Near the end of a helix on the target sat a glutamate, ringed by side chains from the starting antibody's heavy chain. It marked one side of a mostly helical site, where charged residues flanked a patch of leucine, valine and methionine. The target was a DUF1059 domain-containing protein from Psychromonas.

Target sequence: MKTMTCRQLGGACEQSFQGETLEEIIEQNKLHIVEMMMQQDEQHIEAARKVKVLMEDSEAKRAWFANKQQLFDELPED

Starting antibody Fv: VH: QVQLVQSGAEVKKPGASVKVSCKASGYTFTDYDISWVRQAPGQGLEWMGWINPGSGNTNYAQKLQGRVTMTTDTSTSTAYMELRSLRSDDTAVYYCARDIFGLGVGFDLWGRGTLVTVSS VL: DIQMTQSPSSVSASVGDRVTITCRASQGISVDLAWYQQKPGKAPKLLIYASRFLLSGVPSRFSGSGSGTDFTLTISSLQPEDFATYYCQQNYNGYITFGGGTKVEIK

The predicted pose of the binder on its target:
């Protein structure tokens, strides 16, 4: 079990998520981002827009996931 | 009042093109994708593609690749969908819808639809 | 493309009945599934996002579940205003597909 924050995953706040895998943590952050966008939180909308542009490019997408996987792997266990 | 307002109904002949507009208001246009979805009479929903107004990037449904162009004009907060080489089976109601950047939410805001009739 | 197989294609039910609609994806889509309600002559209306979360204003008699390939929409006690066609939609890799729809008719 490891912990990452919304900001570490490209978001806008210090909300934290725990998971055994990066995928589990990303899914929690995705739902958090959705909730913030549905509430029209401008900081999360701006952050999400930047991440979306990265995800539209296959090479940038792969690099983003590789970077987050390395960050997750380097974190201590909770 | 957050809304998407679409252009009016159109009647076209086979081989022609149609361009449907979708004007957004009440929210920041470049913060969300616009998807286009069509529905033939008595049929289900068919996704046509999305455009990201902030980047200009598009992604089209495979079966429409080569026949569809999606564009935006950010100065007027308007999205456009152009479908070329029309056939009778392109007769449908065409919807624009707002998408939260493909985050698995679906489309929380829809236009009322534009009927396009293709007949000889 | 990820195909969404929705069943049944139609159902006739009485007010108060529990109605269950299913969608099956041709490959895993995690929880990236939405449910829509569409009434004749109207645009679809989003009910449920991320498989299980109700959009604000949607009655609590609606619920969603599932992950991976098998997903369910349940109406716990059907009301007269619930007769409509329901669609599932996946948005897993930026290519969106809808299920074929389920028409719910009230006896």
């Amino acid at each position: 079990m490891k912990t990452m924050t919304c900001r570490q995953l490209g978001g806008a706040c210090e909300q934290s998520f725990q998971g055994e895998t990066l995928e589990e943590i990303i899914e929690q952050n995705k739902l958090h981002i959705v909730e913030m966008m549905m509430q029209q939180d401008e900081q999360h909308i701006e952050a999400a827009r930047k991440v979306k542009v990265l995800m539209e490019d296959s090479e940038a997408k792969r690099a983003w996931f590789a970077n987050k996987q390395q960050l997750f792997d380097e974190l201590p266990e909770d | 009042q957050v809304q998407l307002v679409q252009s009016g109904a159109e009647v076209k002949k086979p081989g022609a093109s149609v361009k449907v507009s979708c004007k957004a208001s009440g929210y920041t246009f470049t913060d969300y994708d616009i998807s286009w979805v069509r529905q033939a009479p008595g049929q289900g929903l068919e996704w046509m593609g999305w455009i990201n107004p902030g980047s200009g990037n598009t992604n089209y449904a495979q079966k429409l690749q080569g026949r569809v162009t999606m564009t935006t004009d950010t100065s007027t907060s308007t999205a456009y969908m152009e479908l070329r080489s029309l056939r009778s089976d392109d007769t449908a109601v065409y919807y624009c819808a707002r998408d939260i950047f493909g985050l698995g939410v679906g489309f929380d805001l829809w236009g009322r639809g534009t009927l396009v009739t293709v007949s000889s | 493309d990820i195909q969404m197989t929705q069943s049944p294609s139609s159902v006739s039910a009485s007010v108060g009945d529990r109605v269950t609609i299913t969608c099956r994806a041709s490959q895993g889509i995690s929880v990236d599934l939405a449910w829509y309600q569409q009434k004749p002559g109207k645009a679809p209306k989003l009910l449920i996002y991320a498989s299980r979360f109700l959009l604000s204003g949607v009655p609590s008699r609606f619920s969603g579940s599932g992950s991976g390939t098998d997903f369910t929409l349940t109406i716990s006690s059907l009301q007269p205003e619930d007769f409509a066609t329901y669609y599932c939609q996946q948005n897993y890799n930026g290519y969106i597909t809808f299920g074929g729809g389920t028409k719910v008719e009230i006896k």

None of these antibodies was made or assayed, so every structure and outcome is a prediction. Residues are numbered sequentially along each chain, not by an antibody scheme.

That glutamate was Glu56. The heavy chain also reached the target's Met37, Arg49 and Lys52, while the light chain met its Glu27, Lys30, Leu31 and Val34.

## Round 1: CDR-H3

Heavy-chain L103A made a far better predicted binder than the starting design. Alanine still rested on target Met37, as leucine had. Elsewhere a few contacts lapsed, but heavy-chain Phe101 gained target Met38, and light-chain Val31 and Arg52 gained target Lys30 and Leu31, respectively. The smaller side chain probably let its neighbours settle against the helix. This design became the baseline.

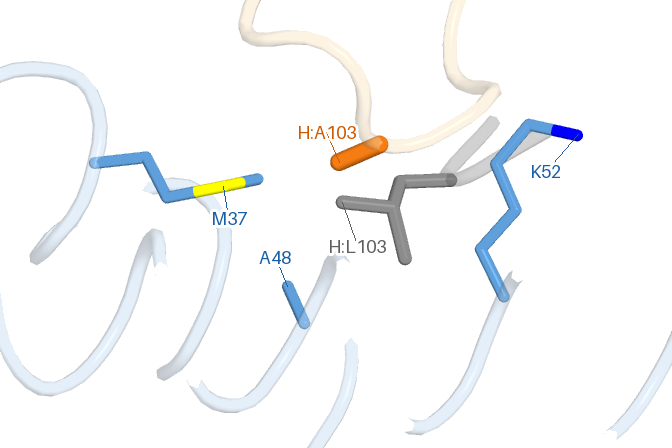
Heavy-chain L103A beside target Met37, Ala48 and Lys52, with the old side chain gray, the new one orange and target residues blue. Each close-up shows one of several predicted models, with close polar atoms joined by dashes; the text goes by what most predictions agree on, which may be fewer bonds.

## Round 2: Both third loops

With heavy-chain F101L and G102L plus light-chain G94K, computed binding went down sharply. Phe101 had covered target Met37 and Met38 and made a backbone hydrogen bond to Arg49. In a shifted pose, both new leucines lay against target Lys52 instead, while the new lysine found no steady partner. Leaving the methionines was a likely cost, though no mutation was isolated.

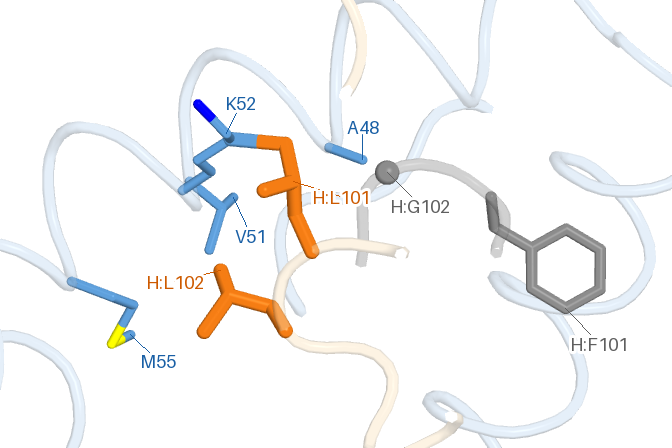
Heavy-chain F101L and G102L near target Ala48, Val51, Lys52 and Met55.

## Round 3: CDR-H1, CDR-L2 and framework

Heavy-chain D33N with light-chain Y49R and F53W was far inferior by the score. Asn33 traded a salt bridge to target Lys52 for hydrogen bonds to Lys52 and Glu56. The new framework arginine kept target Val34 but lost Met38, and the tryptophan retained most of phenylalanine's contacts. CDR-H3 also lost methionine contacts, perhaps because added charge and bulk disturbed this greasy patch.

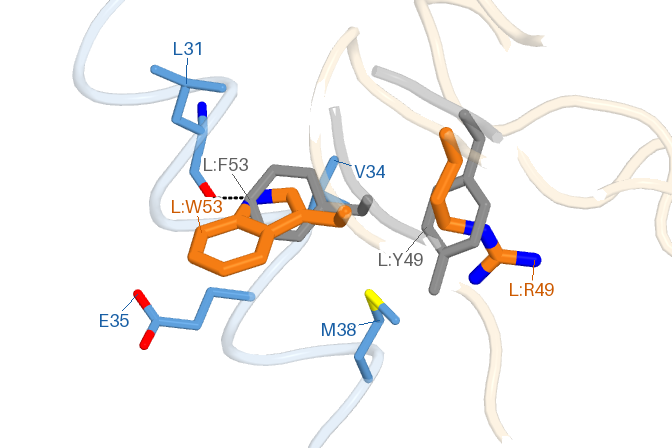
Light-chain F53W and Y49R with target Leu31, Val34, Glu35 and Met38.

## Round 4: CDR-L3

Light-chain N91D alone gave a much poorer predicted binder. Neither residue touched the target steadily, yet the pose moved and heavy-chain Ala103 left target Met37. Direct contacts did not explain why.

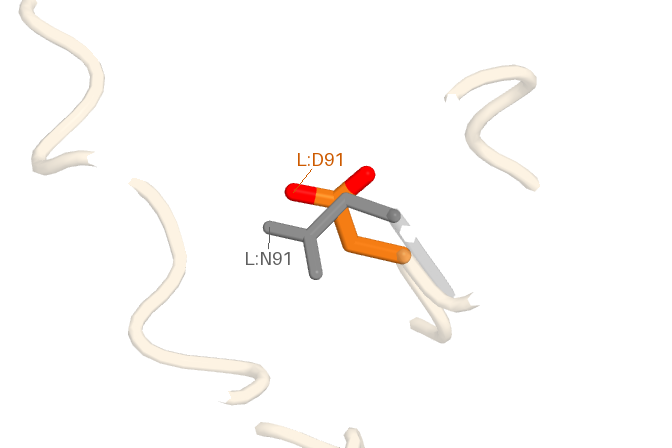
Light-chain N91D, with no target residue close enough to draw.

## Round 5: CDR-L2

Computed binding fell steeply with light-chain R52G. The arginine had leaned on target Leu31, and with glycine the antibody could not be placed reliably. Losing the side chain may have removed packing, loosened the loop, or both.

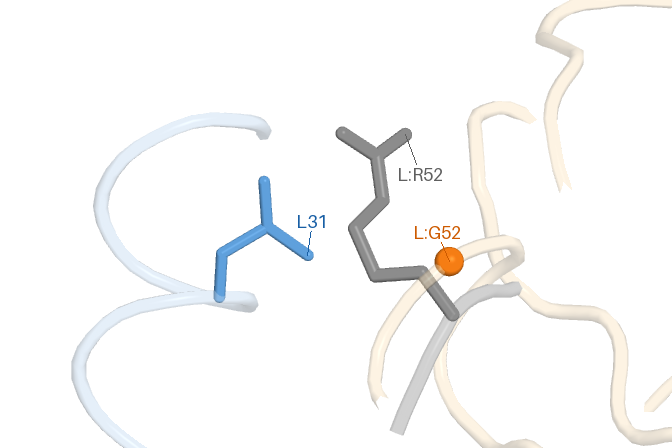
Light-chain R52G beside target Leu31.

## Round 6: CDR-H3, CDR-L1 and CDR-L2

Combining heavy-chain A103G with light-chain D32E and A50L proved greatly inferior by the score. In the baseline, Ala103 touched target Met37, Asp32 formed a salt bridge with target Lys30, and Ala50 sat against target Val34. The variant had no trustworthy pose. These snug positions may have been sensitive to size, but the blame could not be divided.

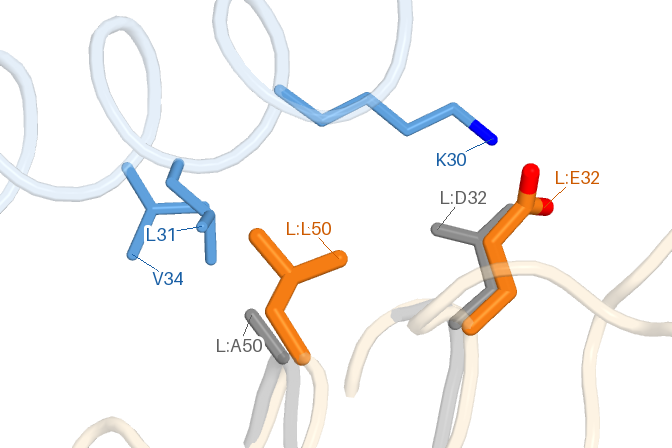
Light-chain A50L and D32E, laid onto the earlier pose, near target Lys30, Leu31 and Val34.

## Round 7: CDR-H3, CDR-L2 and CDR-L3

Heavy-chain G104L with light-chain F53H and N93D sent computed binding far down. Leu104 reached target Lys30, Val34 and Met37, but its loop neighbours lost methionine contacts. Phe53 had spanned target Leu31, Val34, Glu35 and Met38, whereas histidine only grazed Leu31. Position 93 also lost its backbone hydrogen bond to target Lys61. The new packing evidently did not repay these losses.

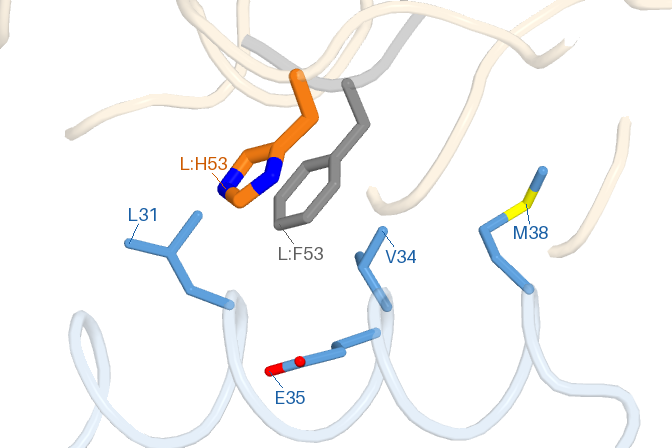
Light-chain F53H with target Leu31, Val34, Glu35 and Met38.

## Round 8: CDR-H1 and CDR-L3

Heavy-chain D33Y with light-chain N93D and G94N was superior by the score. Asp33 had paired with target Lys52 while sitting close to the like charge of Glu56. Tyrosine lay against both and hydrogen-bonded to Glu56.

In the light chain, Asn94 made new hydrogen bonds to the backbone of target Met55 and Glu56. Asp93 only brushed target Lys61, but Tyr92 picked up a backbone hydrogen bond to it. Relief of repulsion and the added bonds could each have helped. All three mutations joined the baseline.

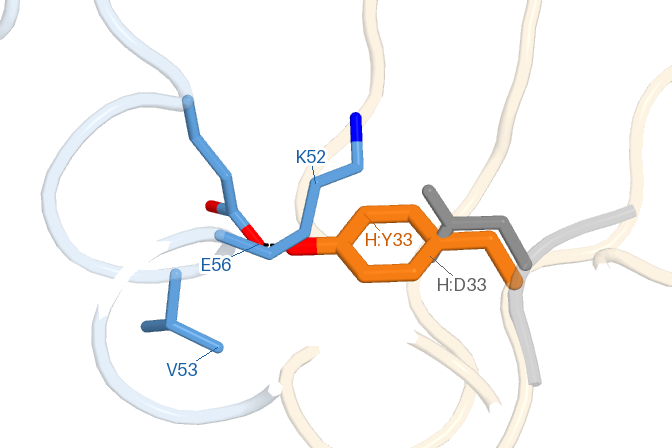
Heavy-chain D33Y beside target Lys52, Val53 and Glu56.

## Round 9: CDR-L2 again

Light-chain F53L yielded a poorer predicted binder than the new baseline. Leucine kept target Val34, Glu35 and Met38, but both it and light-chain Arg52 lost target Leu31. The broad aromatic ring apparently covered this helix face in a way leucine could not.

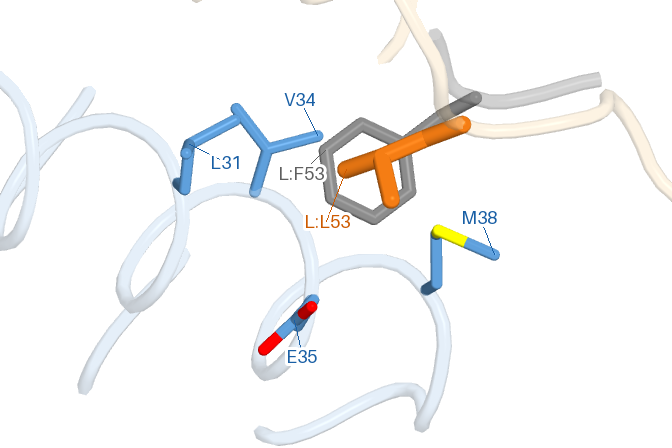
Light-chain F53L near target Leu31, Val34, Glu35 and Met38.

## Round 10: CDR-L1

After light-chain S30R, computed binding dropped a long way. Serine had rested against target Lys30. Arginine formed a salt bridge with target Glu23 but brought positive charge close to Lys30. The pose shifted and heavy-chain Phe101 lost both target methionines, suggesting that a salt bridge at the rim came at the expense of the centre.

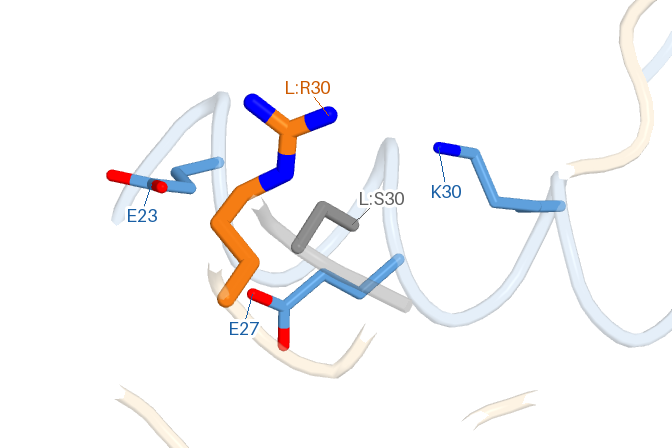
Light-chain S30R with target Glu23, Glu27 and Lys30.

## Round 11: CDR-L1, one position along

By the score, light-chain V31H was far inferior. Valine had nestled among target Glu27, Lys30 and Leu31, while histidine scarcely reached Glu27. The antibody moved, and heavy-chain Phe101 lost target Met38 and Arg49. The larger, more polar ring probably did not fit the niche.

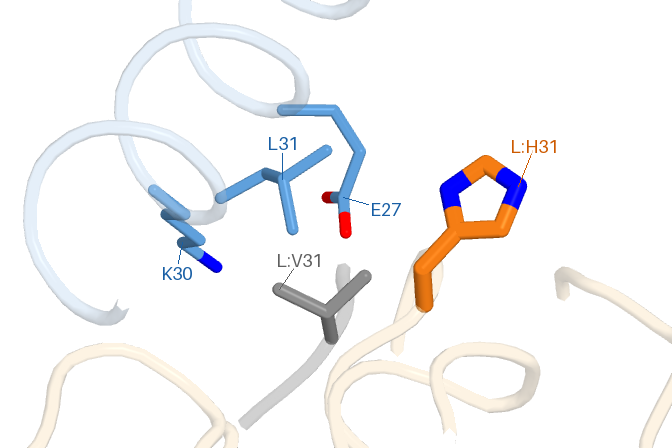
Light-chain V31H beside target Glu27, Lys30 and Leu31.

## Round 12: Three aromatic positions

Heavy-chain Y33D and F101S with light-chain Y49F produced a much poorer predicted binder. Aspartate restored both the salt bridge to target Lys52 and the like-charge approach to Glu56. Ser101 merely skimmed target Met37 and Ile45. Because Phe49 kept tyrosine's contacts with target Val34 and Met38, the heavy-chain changes seemed the likelier causes.

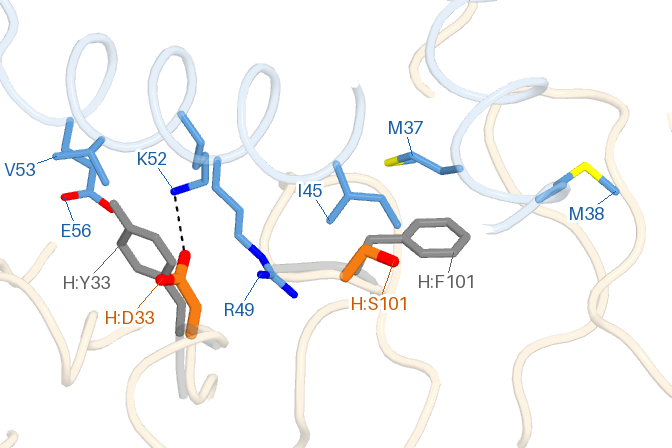
Heavy-chain Y33D and F101S among target residues including Met37, Met38, Lys52 and Glu56.

## Round 13: Across the light-chain loops

Light-chain D32P, F53L and Y95P together drove computed binding sharply down. Pro32 gave up the salt bridge to target Lys30, and neighbouring Ser30 and Val31 lost their packing on that lysine. Leu53 now held only target Leu31 and Glu35, and position 95 lost a faint contact with target Ser58. The drop exceeded that of F53L alone, which implicated one or both prolines.

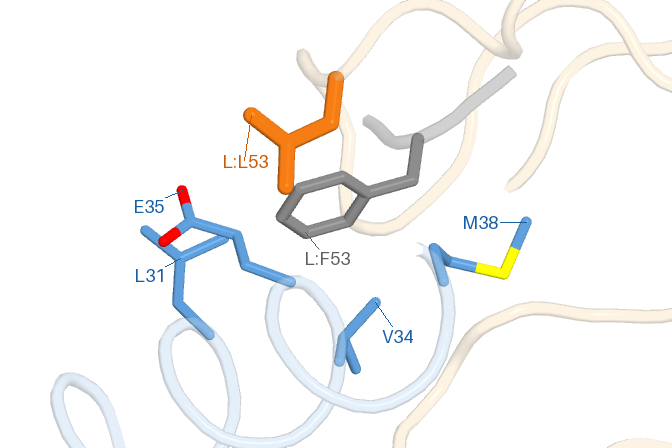
Light-chain F53L with target Leu31, Val34, Glu35 and Met38.

## Round 14: CDR-H1 and CDR-L2

The variant carrying heavy-chain Y33R and light-chain R52I and F53T was inferior by the score. Arg33 mirrored aspartate's dilemma, pairing with target Glu56 while approaching the positive Lys52. Ile52 preserved the contact with target Leu31, but Thr53 covered only target Val34 and Met38. Either repulsion or reduced coverage could have contributed.

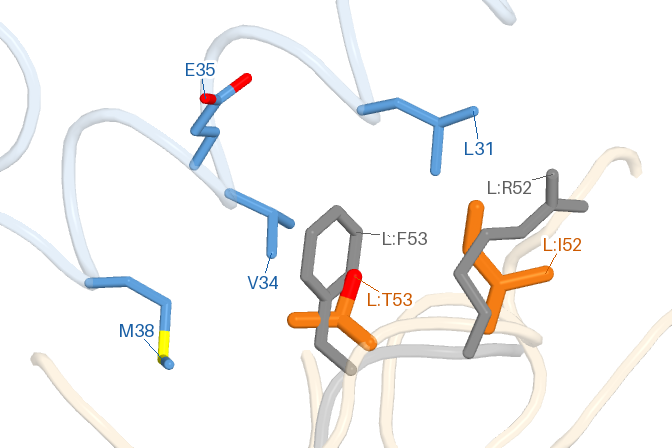
Light-chain F53T and R52I near target Leu31, Val34, Glu35 and Met38.

## Round 15: CDR-H1, CDR-H2 and CDR-L1

Heavy-chain Y32F and S55T with light-chain V31N made a far poorer predicted binder. Position 32 went from grazing target Arg49 to lying on Met37, and position 55 lost its slight touch on target Glu56. Asn31 replaced valine's packing with hydrogen bonds to target Glu27 and Lys30. As with V31H, the pose shifted and heavy-chain Phe101 lost target Met38 and Arg49, hinting that the valine mattered here too.

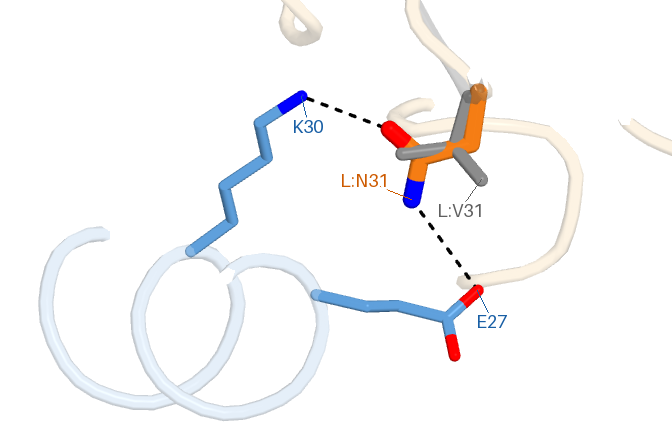
Light-chain V31N beside target Glu27 and Lys30, with the old binder laid onto the new pose.

## What the predictions favored

The best design was the baseline from round 8, carrying heavy-chain D33Y and L103A and light-chain N93D and G94N. It was a far better predicted binder than the start, with a confidently modelled interface.

Final sequence: VH: QVQLVQSGAEVKKPGASVKVSCKASGYTFTDYYISWVRQAPGQGLEWMGWINPGSGNTNYAQKLQGRVTMTTDTSTSTAYMELRSLRSDDTAVYYCARDIFGAGVGFDLWGRGTLVTVSS VL: DIQMTQSPSSVSASVGDRVTITCRASQGISVDLAWYQQKPGKAPKLLIYASRFLLSGVPSRFSGSGSGTDFTLTISSLQPEDFATYYCQQNYDNYITFGGGTKVEIK

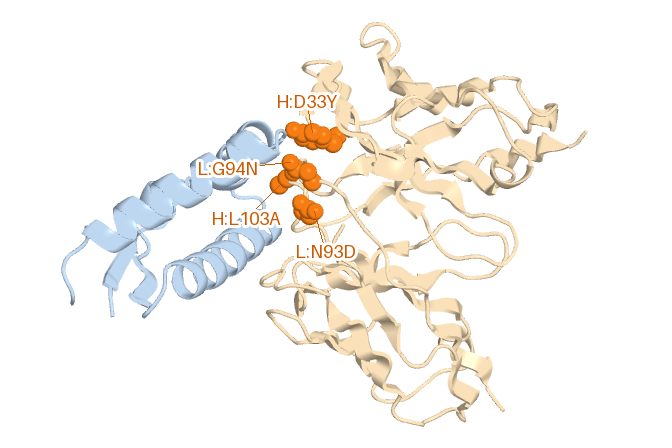
The whole final complex, with the target pale blue, the binder pale orange and side chains that differ from the start as orange spheres.

At the centre, the predictions favored aromatic rings beside small side chains. Heavy-chain Phe101 and light-chain Tyr49 and Phe53 covered the target's Leu31, Val34, Met37 and Met38, with alanines at heavy-chain 103 and light-chain 50 fitting alongside. Around target Lys30 and Leu31, the preference was for a compact, nonpolar Val31, an acidic Asp32 and a side chain able to pack at position 52, all on the light chain.

Where target Lys52 and Glu56 lay together, the favored design used a neutral tyrosine at heavy-chain 33. Heavy-chain Trp50, Asn52 and Asn57 and light-chain Asn94 completed the ring around that glutamate, while heavy-chain Asp31 paired with target Arg49.

The predictions argued against added bulk in CDR-H3, smaller replacements for the central rings and, in the light chain, arginine at 30, glycine at 52 or aspartate at 91. Above all, they disfavored new contacts that came with a loss of packing on the target's two methionines.